Mutations in a minibinder against the ferritin-like protein YciE

A proline set among lysines and arginines marked the binding site on the target, the ferritin-like metal-binding protein YciE from Alphaproteobacteria. The site was mostly helical and also included an acidic stretch and a short loop. The structures and binding effects described here were all computed, and none was measured.

Target sequence: MNDLEALFKHFLRDIYYAEKQILKTLPKMARKADSDELKEAFEHHREETEEQIENLEKVFEQLGLKARGVTCEAIQGIIEEGKEIMEEAEDGDTRDAGMIAAAQAVEHYEITRYGTMIAWAKTLGYTDAVPLLEANLKQEYSADDKLTNLATSTLNREAA

Starting binder sequence: MSARSKQLLLEEGAYLKAKFDKYAALDPKNRAEADDIMRRYMKYIDDEEKAEKVIDEAMDALDRMEQELEDADQ

Predicted starting complex, target first:
Amino acid sequence: MNDLEALFKHFLRDIYYAEKQILKTLPKMARKADSDELKEAFEHHREETEEQIENLEKVFEQLGLKARGVTCEAIQGIIEEGKEIMEEAEDGDTRDAGMIAAAQAVEHYEITRYGTMIAWAKTLGYTDAVPLLEANLKQEYSADDKLTNLATSTLNREAA
Amino acid sequence: MSARSKQLLLEEGAYLKAKFDKYAALDPKNRAEADDIMRRYMKYIDDEEKAEKVIDEAMDALDRMEQELEDADQ
């Protein structure tokens, strides 16, 4: 991998794979969540993730590439740790707290990757890709904020 | 199983069916497998453990179908 364009394309394929894995995981997280607010957050983020995949497919098209991912070992590891929590936590409040932690790890992985890709897209002159990637990044920040608020509310309910 | 949990399983069924219908329309050889999976899912809709196992099978099948369509589009 010998230039910035090759790095950008690799990250594009990596995040595309990651978004598809996240999309498949969110319904199970919604079913396993104990609080209705957390279920709704996962259901809503499933819709956002579908939009993000569509935006990535538009970026592939702009570059004349087939929309094809490459295995993202990082997201696989984060998702696997989240699955362990869903399977091992017997208490609903404990399971929700763990799922929020796992979900925020996912969001911050994506925030990091989209931020890097936006900077590279600007450098490479991919002007039409930048607003699509920025729309995705904005949704990931919003999802992370929702999860933070739910984590704070969960602690308050437990303290009361 | 709570009413909310069953609602989420029914919504997942609708999602799975839409994906299977799309992939069967693009490649008709997928129709028989897709129909069998969806029939079993709806048969088990009131048994969360069995329904979740069918979801896992469905996701594996959808991954394979998607990969095959991507490879053929090369």

The 74-residue binder met the target mainly through helices 1 and 3. Each candidate was compared with the incumbent, the best design up to that point, and all mutations were in the binder.

E12Y, in helix 1, came out behind in the prediction. The glutamate had rested against target P27 and formed a salt bridge with target R46, whereas the tyrosine candidate could not be placed reliably on the target. Lost charge or added bulk may have been responsible, and E12 stayed.

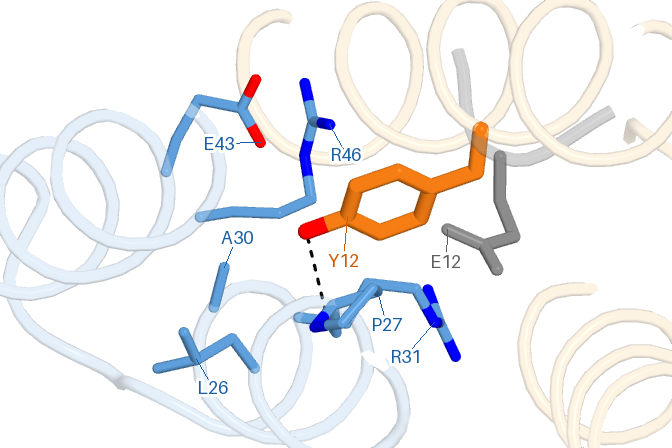
E12Y is shown with target P27, R31 and R46, with the old side chain gray, the new one orange and target residues blue. Dashes in these pictures mark polar contacts in a single prediction; the description keeps to bonds found in a majority of the models.

D73E, in the binder's terminal loop, left predicted affinity about the same and was not kept. Aspartate had engaged target K66 through packing, a salt bridge and a backbone hydrogen bond, while glutamate made no lasting contact. Binder E70 also lost its bridge to target K20, and binder S5 gained a hydrogen bond to target K39.

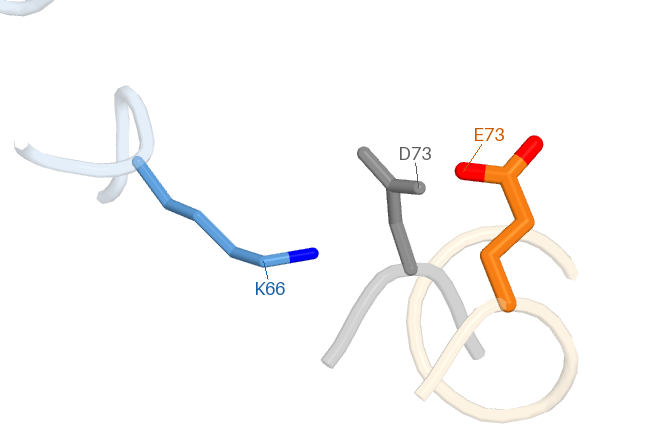
D73E is shown with target K66.

Y15F, in helix 1, was level in the prediction, so tyrosine remained. Tyrosine had lain against target R46, and phenylalanine also reached target L23, K24 and P27, while binder R4 switched its salt bridge from target E43 to D36. Broader packing brought no evident net benefit.

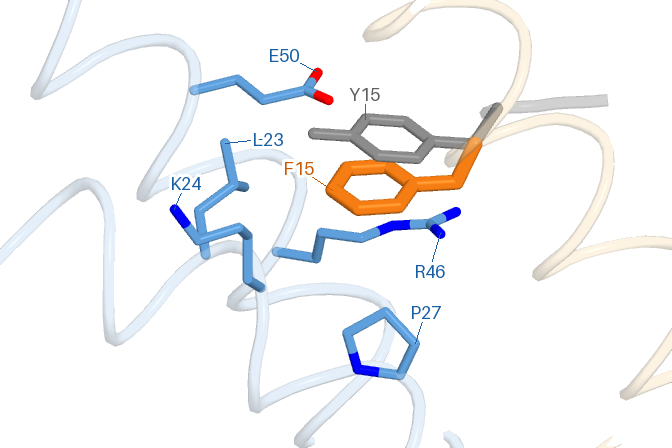
Y15F is shown with target L23, K24, P27 and R46.

With A3E, the modelled interaction was essentially unchanged, and alanine was retained. Neither side chain at this helix 1 position held a contact with the target.

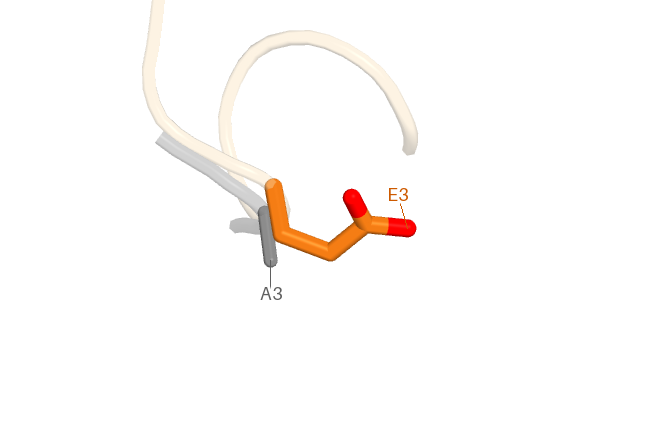
A3E is shown, with no target residue near enough to draw.

I55H, in helix 3, gave a predicted gain and became the incumbent. Isoleucine had only grazed target R31, whereas histidine settled against target P27, plausibly because a flat ring suits the proline surface. Elsewhere, binder K19 and E48 gained bridges to target E50 and R31, respectively, and binder M59 reached target L23, although binder E70 lost its bridge to target K20.

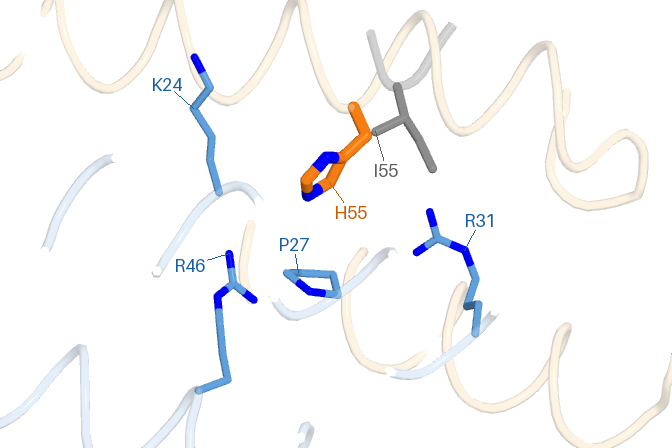
I55H is shown with target P27 and R31.

Predicted affinity decreased with R4L, in helix 1, and the mutation was dropped. Arginine had leaned on target K39 and paired with target E43. Leucine touched target D36 and K39 but offered no charge to this largely acidic patch, and binder L8 lost its packing against target R31.

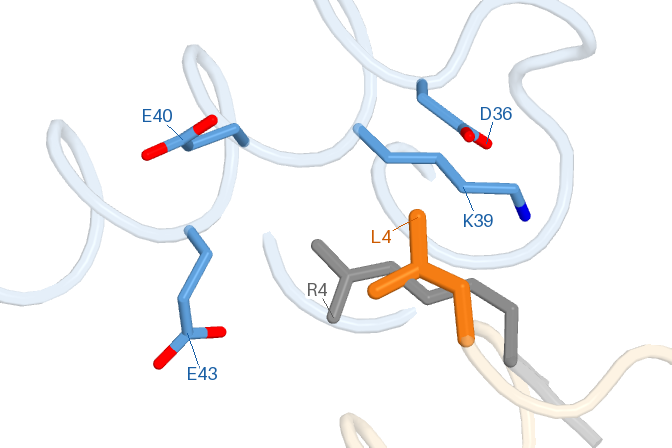
R4L is shown with target D36, K39, E40 and E43.

E11K, in helix 1, strengthened the modelled interaction and was carried forward. Glutamate had placed a negative charge beside target E43, and lysine formed a salt bridge with that same residue. Turning repulsion into attraction was the likely cause.

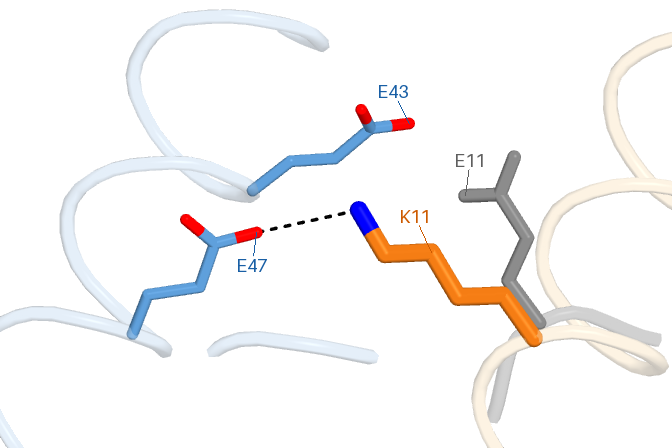
E11K is shown with target E43 and E47.

E70I, late in helix 3, came out ahead in the prediction and joined the incumbent. Glutamate had by then only brushed K66 and A67 in the target loop, while isoleucine packed against both. The alanine and the hydrocarbon stem of the lysine probably suited a nonpolar partner.

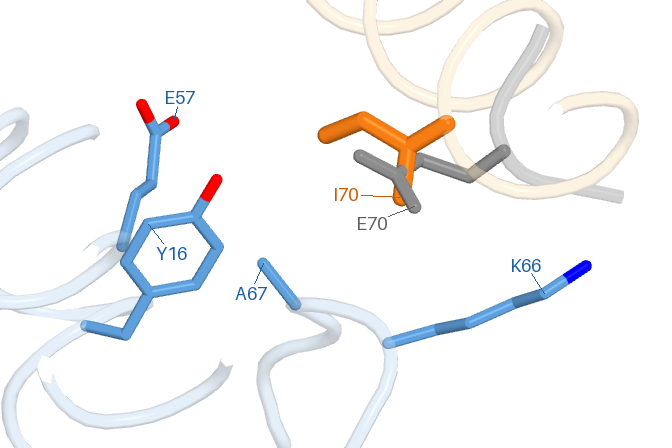
E70I is shown with target Y16, E57, K66 and A67.

I70A brought a predicted loss, and isoleucine stayed. Alanine gave up the packing on target A67 and scarcely reached K66, suggesting that the position needed size as well as nonpolar character. Binder Y15 also lost a hydrogen bond to target E50.

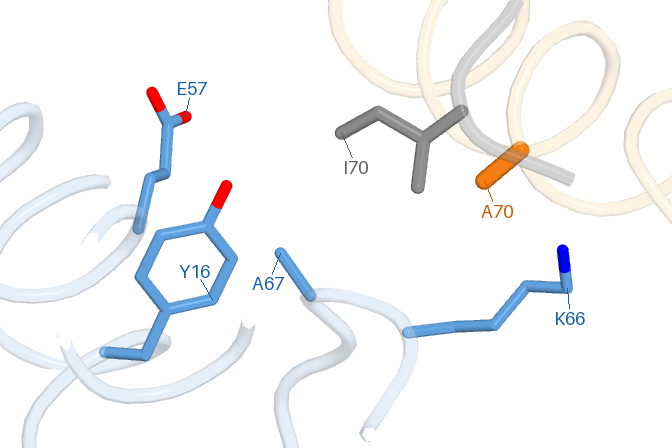
I70A is shown with target Y16, E57, K66 and A67.

R4L, tried on the updated incumbent, again fell behind in the prediction and was discarded. Leucine added target D36 to the existing K39 contact, and binder L8 again parted from target R31, while binder Y15 and K19 lost their polar links to target E50. Arginine had no salt bridge in this incumbent, so losing that bridge could not explain both results. A shift in the seating of helix 1 might.

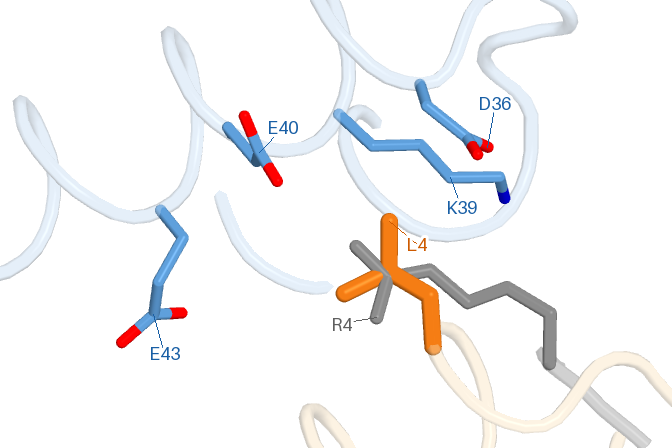
R4L is shown beside target D36, K39, E40 and E43.

D73W made no appreciable difference to predicted affinity and was set aside. The backbone hydrogen bond to target K66 disappeared, and tryptophan found no stable partner. Together with D73E, this suggested that the position contributed little.

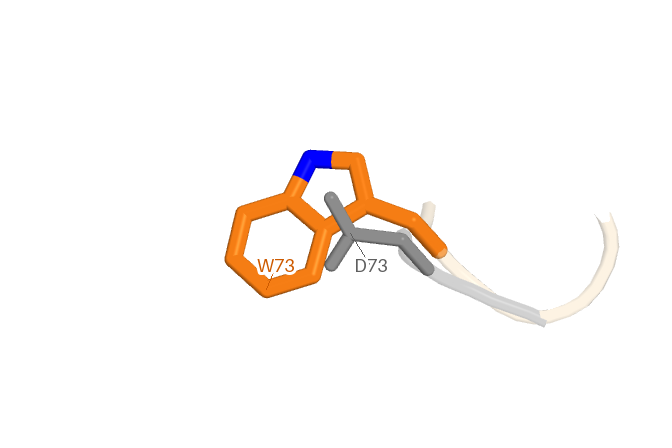
D73W is shown, with no target residue near enough to draw.

Y15R roughly tied with the incumbent in the prediction and was not adopted. Arginine traded the hydrogen bond to target E50 for salt bridges with target E43 and E47, while still lying against target R46. Repulsion between the two arginines may have cancelled the benefit.

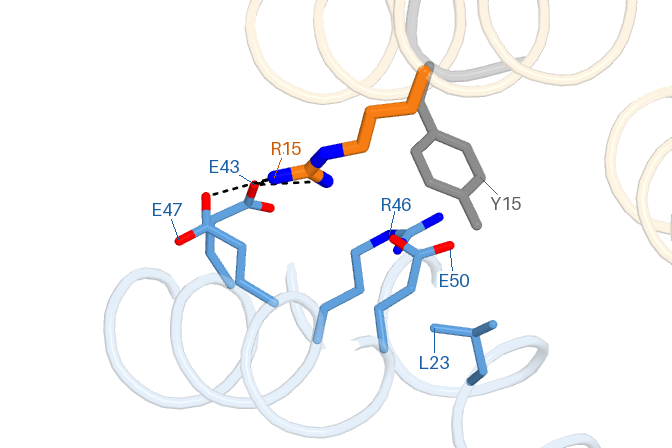
Y15R is shown with target E43, R46, E47 and E50.

The modelled interaction became weaker with M59I, in helix 3, so methionine was kept. It had contacted target L23 and K24, but the shorter, branched isoleucine met only K24, and binder D63 lost a bridge to target K20. Reach and flexibility appeared to matter here.

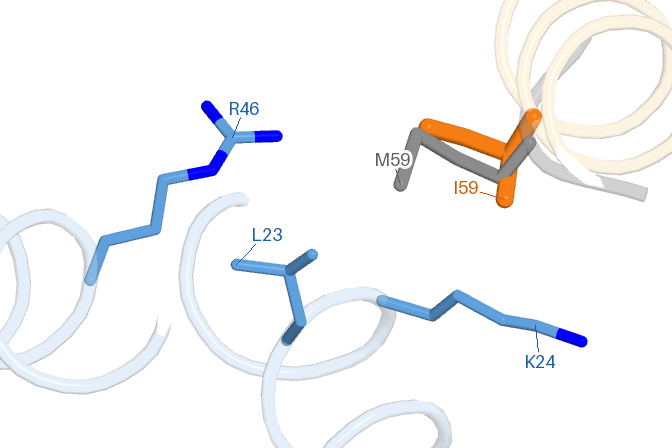
M59I is shown with target L23, K24 and R46.

Q67E, in helix 3, lowered predicted affinity and was rejected. Glutamine had hydrogen-bonded to the backbone of target A67 and rested on R68. Glutamate kept only a glancing contact with R68, despite their opposite charges. The amide can donate a hydrogen bond and the carboxylate cannot, which may explain the difference.

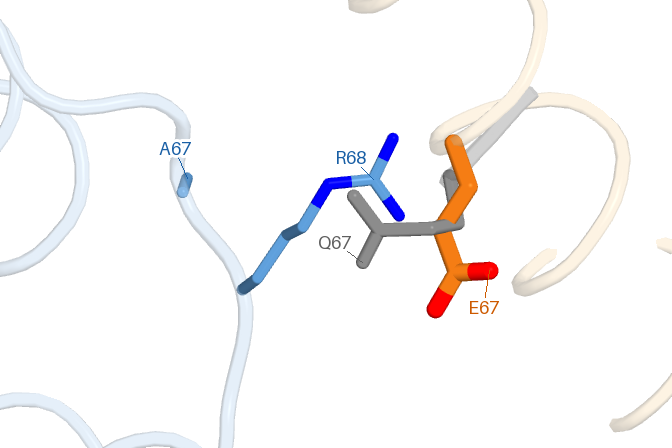
Q67E is shown with target A67 and R68.

H55Y produced a predicted loss, leaving histidine in place. Tyrosine preserved the packing on target P27 and added a hydrogen bond to the backbone of target K24. These contacts did not account for the outcome.

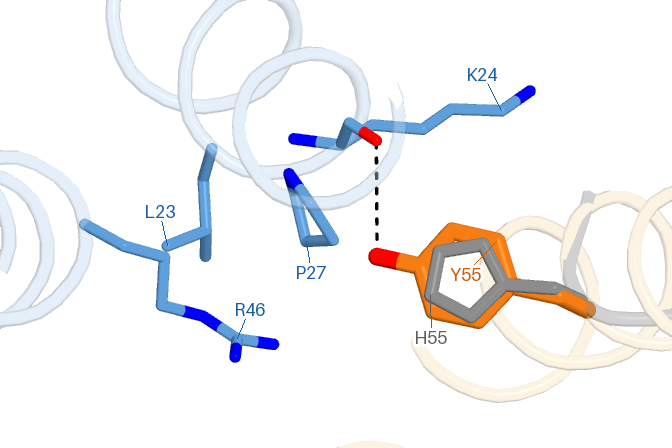
H55Y is shown with target K24 and P27.

D63F, in helix 3, gave a large predicted gain and became the incumbent. Aspartate had formed a salt bridge with target K20, whereas phenylalanine lay across target K20, L23 and K24. The leucine and the lysine stems probably formed a nonpolar patch, where burial under a ring was worth more than an exposed ion pair.

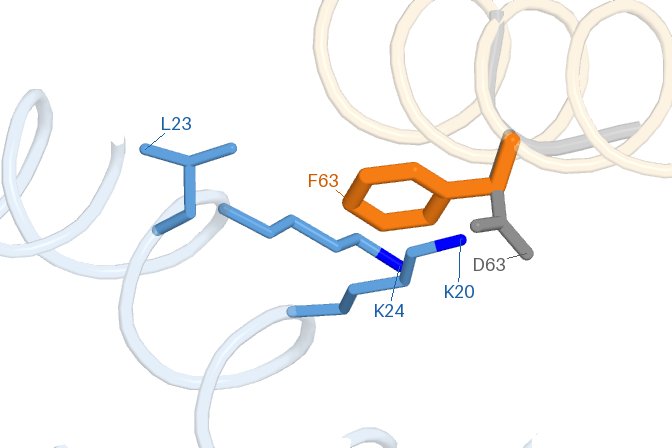
D63F is shown with target K20, L23 and K24.

The best design overall was E11K+I55H+D63F+E70I, which came out far ahead of the start in the prediction and had a confidently modelled interface.

Final binder sequence: MSARSKQLLLKEGAYLKAKFDKYAALDPKNRAEADDIMRRYMKYIDDEEKAEKVHDEAMDALFRMEQELIDADQ

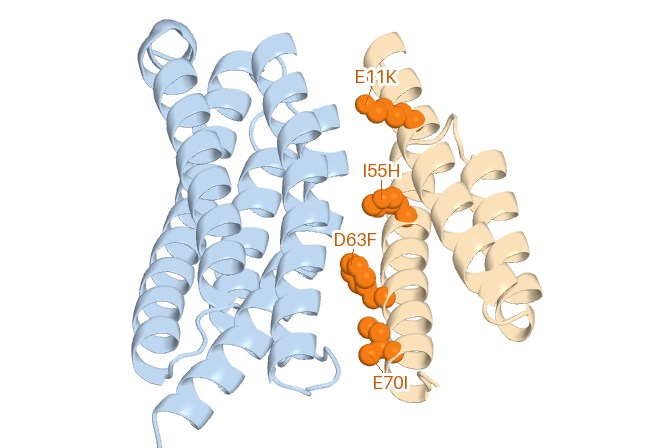
The final complex is shown with the target pale blue, the binder pale orange and the side chains that differ from the start as orange spheres.

On binder helix 1, the predictions favored charges matched to the target: lysine at 11 opposite target E43, glutamate at 12 opposite target R46, and arginine at 4 beside target K39 and E43. Binder L8 and L9 packed around target R31 but were never varied. Position 15 accepted tyrosine, phenylalanine or arginine, and positions 3 and 73 were indifferent to the mutations tried.

On binder helix 3, the predictions favored histidine at 55 against target P27, with methionine at 59 and especially phenylalanine at 63 over target L23 and its neighboring lysines. Near the target loop they preferred glutamine at 67 and isoleucine at 70, although the packing of I70 was not evident in the final model. The choices to avoid, each predicted to weaken binding, were leucine at 4, glutamate at 11 or 67, tyrosine at 12 or 55, isoleucine at 55 or 59, aspartate at 63, and a small or acidic side chain at 70.